The starting design was an antibody Fv modelled against mouse Developmental pluripotency-associated protein 5A, lying across the target's strands and a neighbouring helix.

Target: MMVTLVTRKDIPPWVKVPEDLKDPEVFQVQSLVLKYLFGPQGSRMSHIEQVSQAMFELKNLESPEELIEVFIYGSQNNKIRAKWMLQSMAERYHLRQQKGVLKLEESMKTLELGQCIE

Starting design: VH: QVQLQQSGPRLVRPSQTLSLTCAISGDSVSSSSSAWSWIRQSPSRGLEWLGRTYLRSSWKDDYAVSVKSRITVNPDTSRNQFTLQLNSVTPEDTALYYCARSLLRRGRLSFYFDYWGQGTLVTVSS VL: QSALTQPASVSGSPGQSITISCTGTSSGVGIKGSVSWYQQHPDKAPKVLLYEAKKRPSGVSSRFSGSKSGNTASLTISGLQAEDQADYHCSSYPYFPMWVFGGGTKLTVL

Modelled complex:
């Protein structure tokens, strides 16, 4: 079976050998979170590729869950490190969302207490 | 018909390694359409997914953040089984442990567990 | 605290219909992924009832139906029977590598 070629024109210079294009790591994420990870229209993707020394390819899954597969190419160490980096960024996003919900709940409780007092 | 049969010790001392085995019949651990997970259940935490292993071009593993530093899920193709190792256990790891299968499909992901093992109650105490 | 909220218990009489809710956080964590439902009888492993919010695997009674709207998924059991008395869990897969389960709902058939 042929190694699937990345359809990009610009393979980054840190992807140096054909083996780096084989056996990608896979990171699955909701499209909502993807905008946080890579910015609007993927504006931060090249920067994150450079920092992690990896190459990303996105595949949109046609499902009602709106999931995206991020294929991660590069040396074994770089693929694993990039996967951990994306996972950590996604985790921070969800922790921030949980914090915002807790702050809203606290604000609603304060409003209810003020109404009850007076 | 897929069946998952669990085995392993039911009592583990704190700081030691919890090890469980899940034997598969009716499917292959190396099937390109299946992923193999461990899930635990306790009164305080309910059901909690721990990790999985599955085969694409090579074996891939995914672990829950809460246990990522301590967990390993390994396939054994010769025995058609997969194992859980959870290092440095504490009483908080006391739970009913299940192995379970989920399906993988190219371009479509299945996010449910269709076959479960019988469960193994593991107690972590001195 | 679970990211998926279910009522702790529900009850109904034989022949009635009941609905169990599963609500995600306001950001949609837990619901925006694929939703599945599991039935668990005492001392038994969970058994999948629904996946993708409303699809039934082969062998699951058409009495079990599901929906998802906004931030809430629902399991409806019509024509309650005594054997429906069990715990019911919702779950979702909101982002890699996380499966999220609701806290569970104990259904009592009166």
């Amino acid at each position: 079976m042929m190694v699937t070629l990345v359809t990009r024109k610009d393979i980054p210079p840190w992807v140096k050998v054909p083996e780096d294009l084989k056996d990608p790591e896979v990171f699955q994420v909701q499209s909502l979170v993807l905008k946080y990870l890579f910015g609007p229209q993927g504006s931060r993707m090249s920067h994150i590729e450079q920092v992690s020394q990896a190459m990303f390819e996105l595949k949109n899954l046609e499902s009602p869950e709106e999931l995206i597969e991020v294929f991660i190419y590069g040396s074994q160490n770089n693929k694993i490190r990039a996967k951990w980096m994306l996972q950590s960024m996604a985790e921070r996003y969800h922790l921030r969302q949980q914090k915002g919900v807790l702050k809203l709940e606290e604000s609603m409780k304060t409003l209810e207490l003020g109404q009850c007092i007076e | 018909q897929v069946q998952l049969q669990q085995s392993g010790p039911r009592l583990v001392r704190p700081s030691q390694t919890l090890s469980l085995t899940c034997a598969i019949s009716g499917d292959s651990v190396s099937s390109s359409s299946s992923a193999w997970s461990w899930i635990r259940q306790s009164p305080s935490r309910g059901l909690e997914w721990l990790g999985r292993t599955y085969l694409r071009s090579s074996w891939k593993d995914d672990y829950a953040v809460s246990v990522k530093s301590r967990i390993t899920v390994n396939p054994d193709t010769s025995r058609n089984q997969f194992t859980l190792q959870l290092n440095s256990v504490t009483p908080e790891d006391t739970a009913l442990y299940y192995c379970a299968r989920s399906l993988l499909r190219r371009g479509r992901l299945s996010f449910y567990f269709d076959y479960w093992g019988q469960g193994t109650l593991v107690t972590v105490s001195s | 605290q679970s990211a998926l909220t279910q009522p702790a218990s529900v009850s109904g009489s034989p022949g009635q219909s009941i609905t169990i809710s599963c609500t995600g956080t306001s950001s949609g964590v837990g619901i925006k992924g694929s939703v599945s439902w599991y039935q668990q009888h005492p001392d038994k492993a969970p058994k999948v009832l629904l996946y993708e919010a409303k699809k039934r695997p082969s062998g699951v009674s058409s009495r079990f139906s599901g929906s998802k709207s906004g931030n809430t998924a629902s399991l409806t059991i019509s024509g309650l029977q005594a054997e429906d008395q069990a715990d019911y869990h919702c779950s979702s897969y909101p982002y890699f590598p996380m499966w999220v389960f609701g806290g569970g709902t104990k259904l009592t058939v009166l």

Numbering is sequential along each chain; binder residues are marked VH or VL, and unmarked residues are the target's. VH supplied the salt bridges, pairing VH K60 with D23 and E25, VH D62 with K83, and VH R56 with E69. The third hypervariable loop of VL (CDR-L3) lay along the strand from F27 to Q30, with VL Y95 reaching A90 and H94 on the helix. All structures were computed, and every binding outcome is a prediction drawn from them, not a measurement. Each mutant was built on, and compared with, the best design so far, termed the template.

## VH R108L, VL V29Y and VL P94S

Together, VH R108L, VL V29Y and VL P94S were a predicted gain for binding, and this mutant became the template. The leucine rested against L61, which the arginine had only grazed, plausibly making a better hydrophobic match. The tyrosine kept the contact with H94, while the serine lacked the proline's backbone hydrogen bond to Q30. No single mutation could be credited.

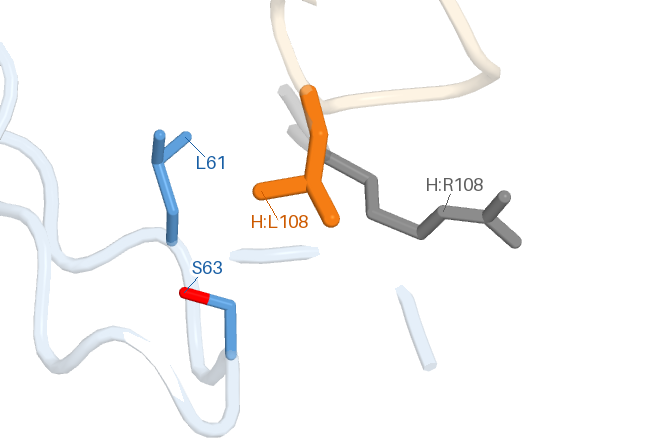
VH R108L is shown with L61 and S63, the old side chain in gray, the new in orange and target residues in blue. In every panel, a dashed line is a polar contact in that particular model; the text goes by what most predictions agree on, which may be fewer bonds.

## VL S94A

With VL S94A, predicted binding weakened. Alanine formed a backbone hydrogen bond to Q30, where serine had made only light contact. Elsewhere, VH R56 gained a salt bridge to E69, but VH K60 lost its bridge to E25. The local contacts did not explain the decline.

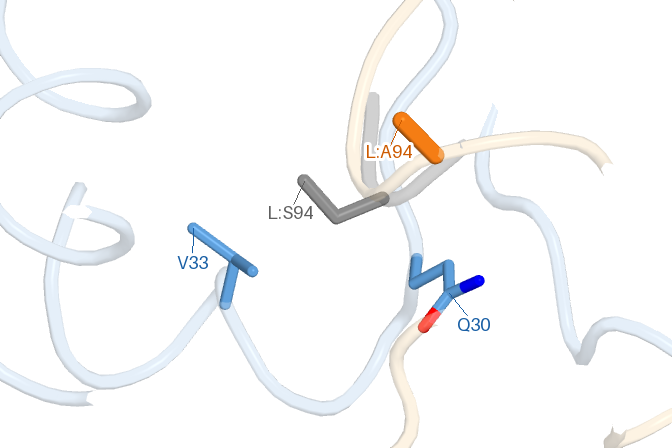
VL S94A is shown beside Q30 and V33.

## VH L108R, VL S34F and VL F96G

In the model, VH L108R, VL S34F and VL F96G appeared to leave the Fv worse at binding. Each new residue found a partner: arginine paired with E66, phenylalanine lay against E65, E66 and L67, and glycine bonded to the Q28 backbone. However, the pose shifted and VH L109 left Q28, suggesting that the local gains came at a wider cost.

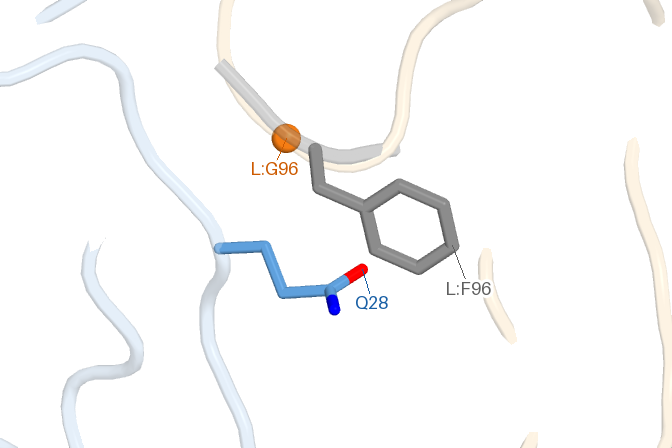
VL F96G is shown next to Q28.

## VL S94L

The predicted affinity conferred by VL S94L trailed that of the template. Serine had brushed V29 and Q30, whereas the larger leucine leaned on H94. The Fv moved, losing the backbone hydrogen bond from VH D61 to K83 and the contact of VH V65 with Q87. With the alanine result, this suggested a preference for a small polar side chain.

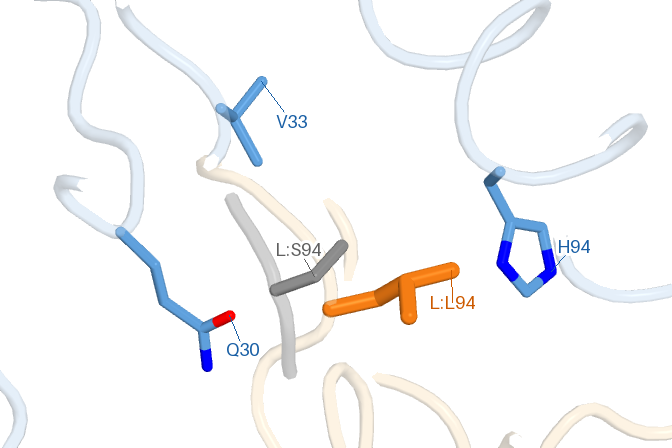
VL S94L is shown with Q30, V33 and H94.

## VL Y93L, VL F96G and VL P97N

The combination of VL Y93L, VL F96G and VL P97N was a computed gain for binding and was carried forward. Leucine preserved the contact with L67, and glycine made backbone hydrogen bonds to Q28 and Q87. Where proline had scarcely reached Q87, asparagine bonded to the backbone of V26 and Q28 and rested on F27. Unlike proline, asparagine can donate hydrogen bonds from both backbone and side chain, which probably suited an exposed strand edge, although its contribution was not isolated.

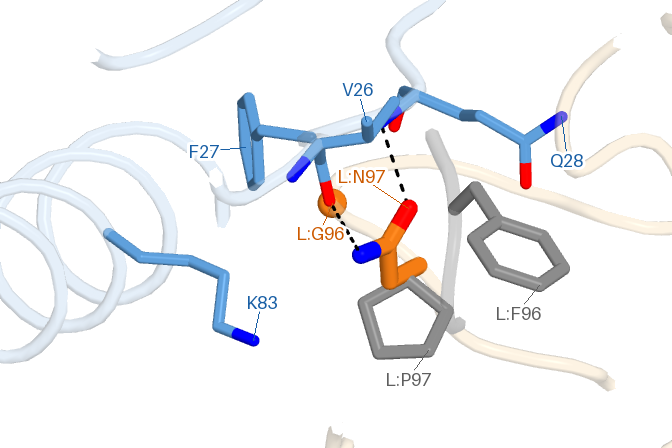
VL F96G and VL P97N are shown with V26, F27, Q28 and K83, the old binder superimposed on the new pose.

## VH S58H, VH R106L and VL G33H

With VH S58H, VH R106L and VL G33H, predicted binding weakened sharply, and the Fv could not be placed reliably. In the template, VH S58 had hydrogen-bonded to D23 and VL G33 to the E65 backbone, while VH R106 had no consistent partner. The bulkier histidines may have disrupted those bonds, but the cause remained uncertain.

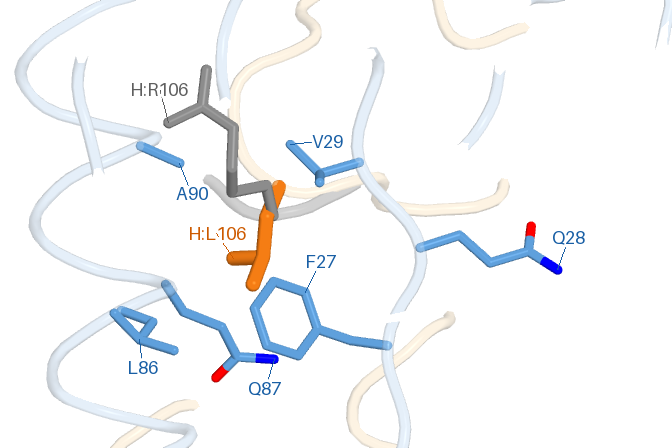
VH R106L is shown with F27, Q28, V29, L86, Q87 and A90, the old binder overlaid on the new pose.

## VH S57R

In the model, VH S57R appeared to make the Fv slightly better at binding, and it entered the template. Serine had touched D23; arginine kept that contact and extended to K22, hydrogen-bonding to its backbone. Its length and positive charge plausibly suited the edge of this acidic patch, although no salt bridge appeared.

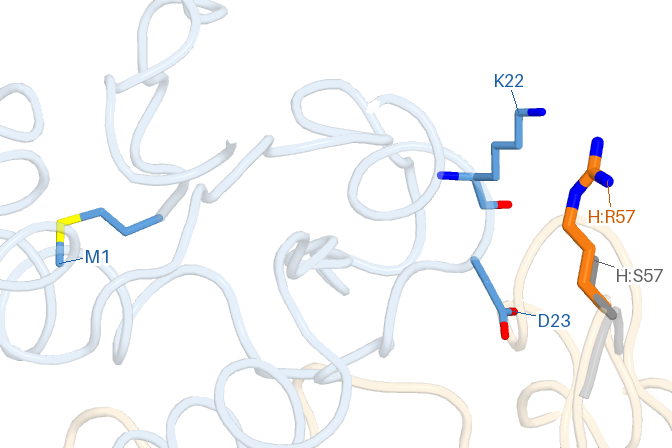
VH S57R is shown beside M1, K22 and D23.

## VH R106N, VL E52R and VL N97Y

The predicted affinity with VH R106N, VL E52R and VL N97Y fell far below the template's. VL R52 gained a salt bridge to E65, and VH N106 made only glancing contacts. VL Y97 lay against F27 and Q87 but lacked the asparagine's hydrogen bonds to the strand, and the pose changed. Losing those bonds was a likely, though unproven, cause.

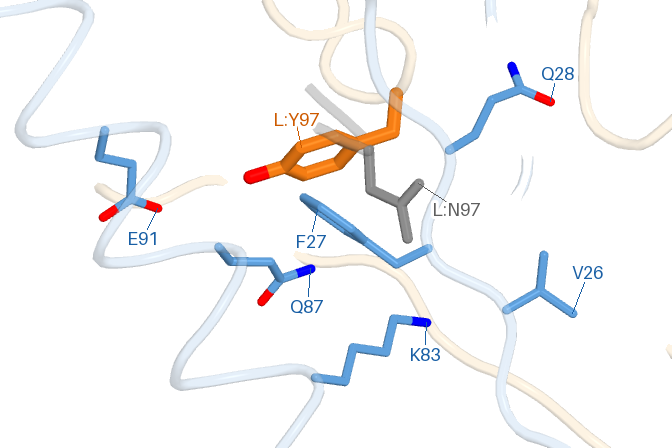
VL N97Y is shown with V26, F27, Q28, K83, Q87 and E91.

## VH L109Q

VH L109Q was predicted to be roughly binding-neutral and was not retained. Leucine had only skimmed L67, while glutamine settled against Q28. In the shifted pose, VH Y63 met W84 but VL G30 lost its bond to Q30, so gains and losses may have cancelled.

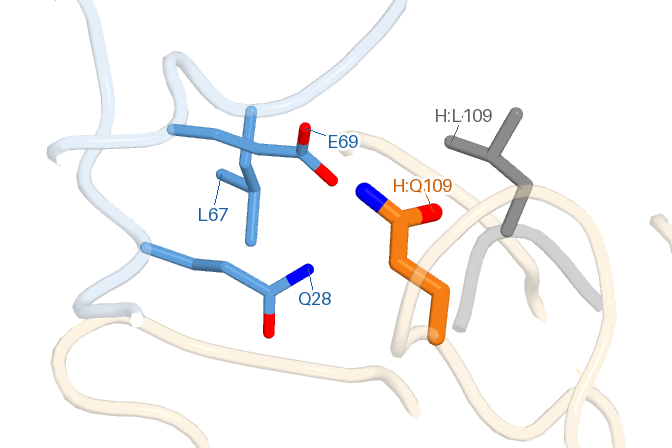
VH L109Q is shown with Q28, L67 and E69, the old binder superimposed on the new pose.

## VH L109F

With VH L109F, modelled binding weakened. A marginal contact with L67 gave way to an equally faint one with Q28, and VH R57 lost its packing against K22 and D23. A rigid ring seemed harder to accommodate here than leucine or glutamine.

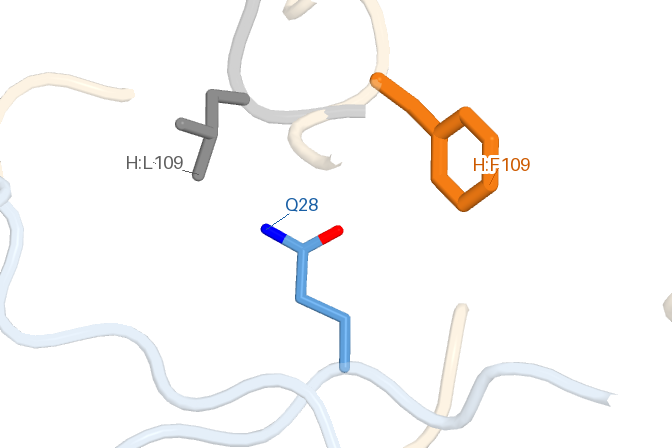
VH L109F is shown near Q28, the old binder overlaid on the new pose.

## VL Y29I

In the model, VL Y29I left binding about the same, and the template kept its tyrosine. Both residues lay against H94, suggesting that an aromatic or aliphatic surface could serve. The Fv did shift, gaining VH contacts with M1 while VH K60 lost hydrogen bonds to the target backbone.

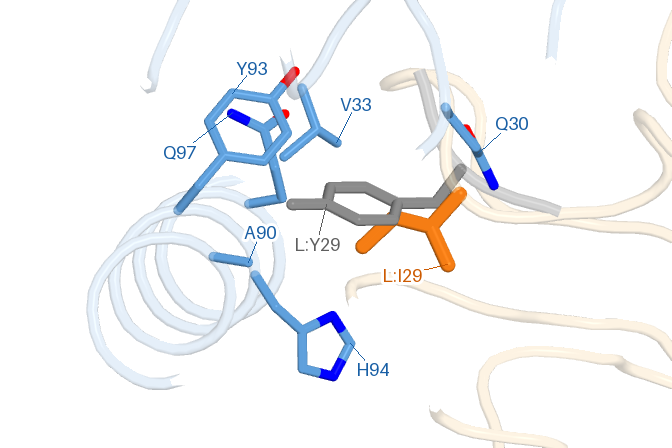
VL Y29I is shown with the target's Q30, V33, A90, Y93, H94 and Q97.

## VH R57E, VH L108Y and VL G96H

The computed affinity conferred by VH R57E, VH L108Y and VL G96H lagged far behind the template's, and no dependable pose emerged. Glutamate may have been repelled by D23, which arginine had contacted. Histidine may have crowded the glycine's space between the strand and Q87, while tyrosine enlarged a lightly engaged side chain. These effects could not be separated.

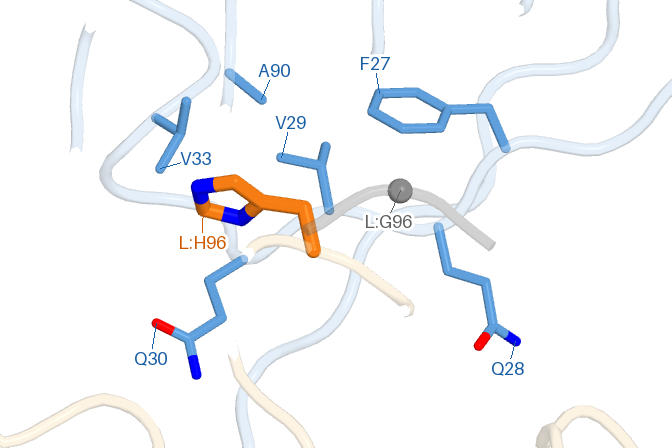
VL G96H is shown with F27, Q28, V29, Q30, V33 and A90.

## VH K60E

VH K60E was a large predicted loss for binding. Lysine had formed salt bridges with D23 and E25 and hydrogen bonds to the backbone of D23 and P24. With glutamate, the Fv found no convincing placement, most likely because the reversed charge turned attraction into repulsion.

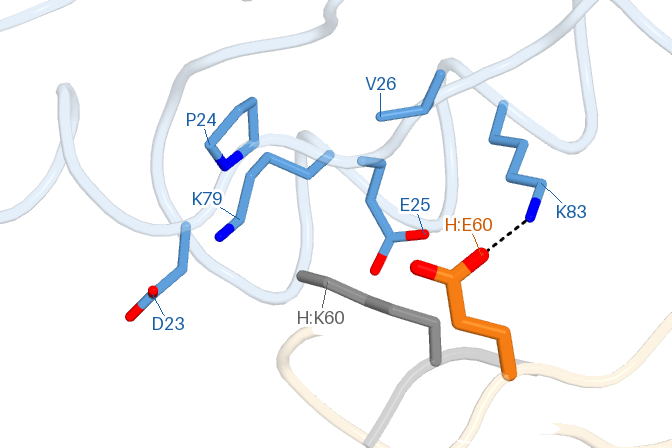
VH K60E is shown with D23, P24, E25, V26, K79 and K83.

## VH L108Q, VL S94L and VL G96W

With VH L108Q, VL S94L and VL G96W, predicted binding dropped steeply. Glutamine merely grazed E62, and leucine kept the backbone bond to Q30. Tryptophan packed far more extensively than glycine, reaching L37, V70, I72 and L86, yet VH D62 lost its salt bridge to K83. The ring may have strained the interface, although VL S94L had already been unfavorable alone in an earlier template.

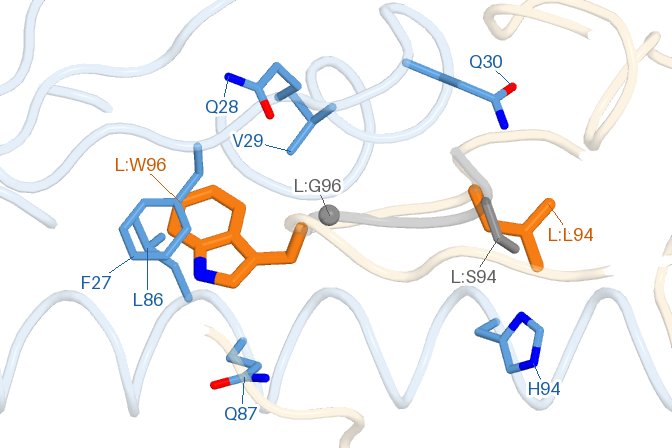
VL G96W and VL S94L are shown with F27, Q28, V29, Q30, L86, Q87 and H94.

## The resulting design

The best design was the VH S57R mutant, which also carried VH R108L, VL V29Y, VL Y93L, VL P94S, VL F96G and VL P97N. It was predicted to bind far better than the starting design, with moderate confidence in its interface.

Final design: VH: QVQLQQSGPRLVRPSQTLSLTCAISGDSVSSSSSAWSWIRQSPSRGLEWLGRTYLRRSWKDDYAVSVKSRITVNPDTSRNQFTLQLNSVTPEDTALYYCARSLLRRGLLSFYFDYWGQGTLVTVSS VL: QSALTQPASVSGSPGQSITISCTGTSSGYGIKGSVSWYQQHPDKAPKVLLYEAKKRPSGVSSRFSGSKSGNTASLTISGLQAEDQADYHCSSLSYGNMWVFGGGTKLTVL

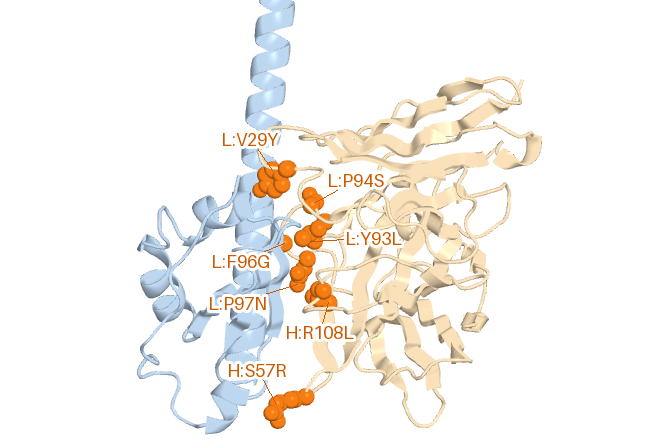
The final complex is shown with the target in pale blue, the binder in pale orange and side chains differing from the start as orange spheres.

The predictions favored a positive charge facing D23 and E25, most clearly VH K60, with a little help from VH R57. Nearby, VH S58 hydrogen-bonded to D23 and acidic VH D62 paired with K83. Along the strand from V26 to Q30, they favored a compact, hydrogen-bonding CDR-L3, with a small polar residue at VL 94, glycine at VL 96 and asparagine at VL 97, though the last two were tested only in combinations. Nonpolar and aromatic side chains completed the interface, with VL L93 against L67 and VH V65, VL Y29 and VL Y95 along the helix. The predictions disfavored acidic residues opposite D23, alanine or leucine at VL 94, phenylalanine at VH 109 and, less certainly, bulky rings at VL 96 or VL 97.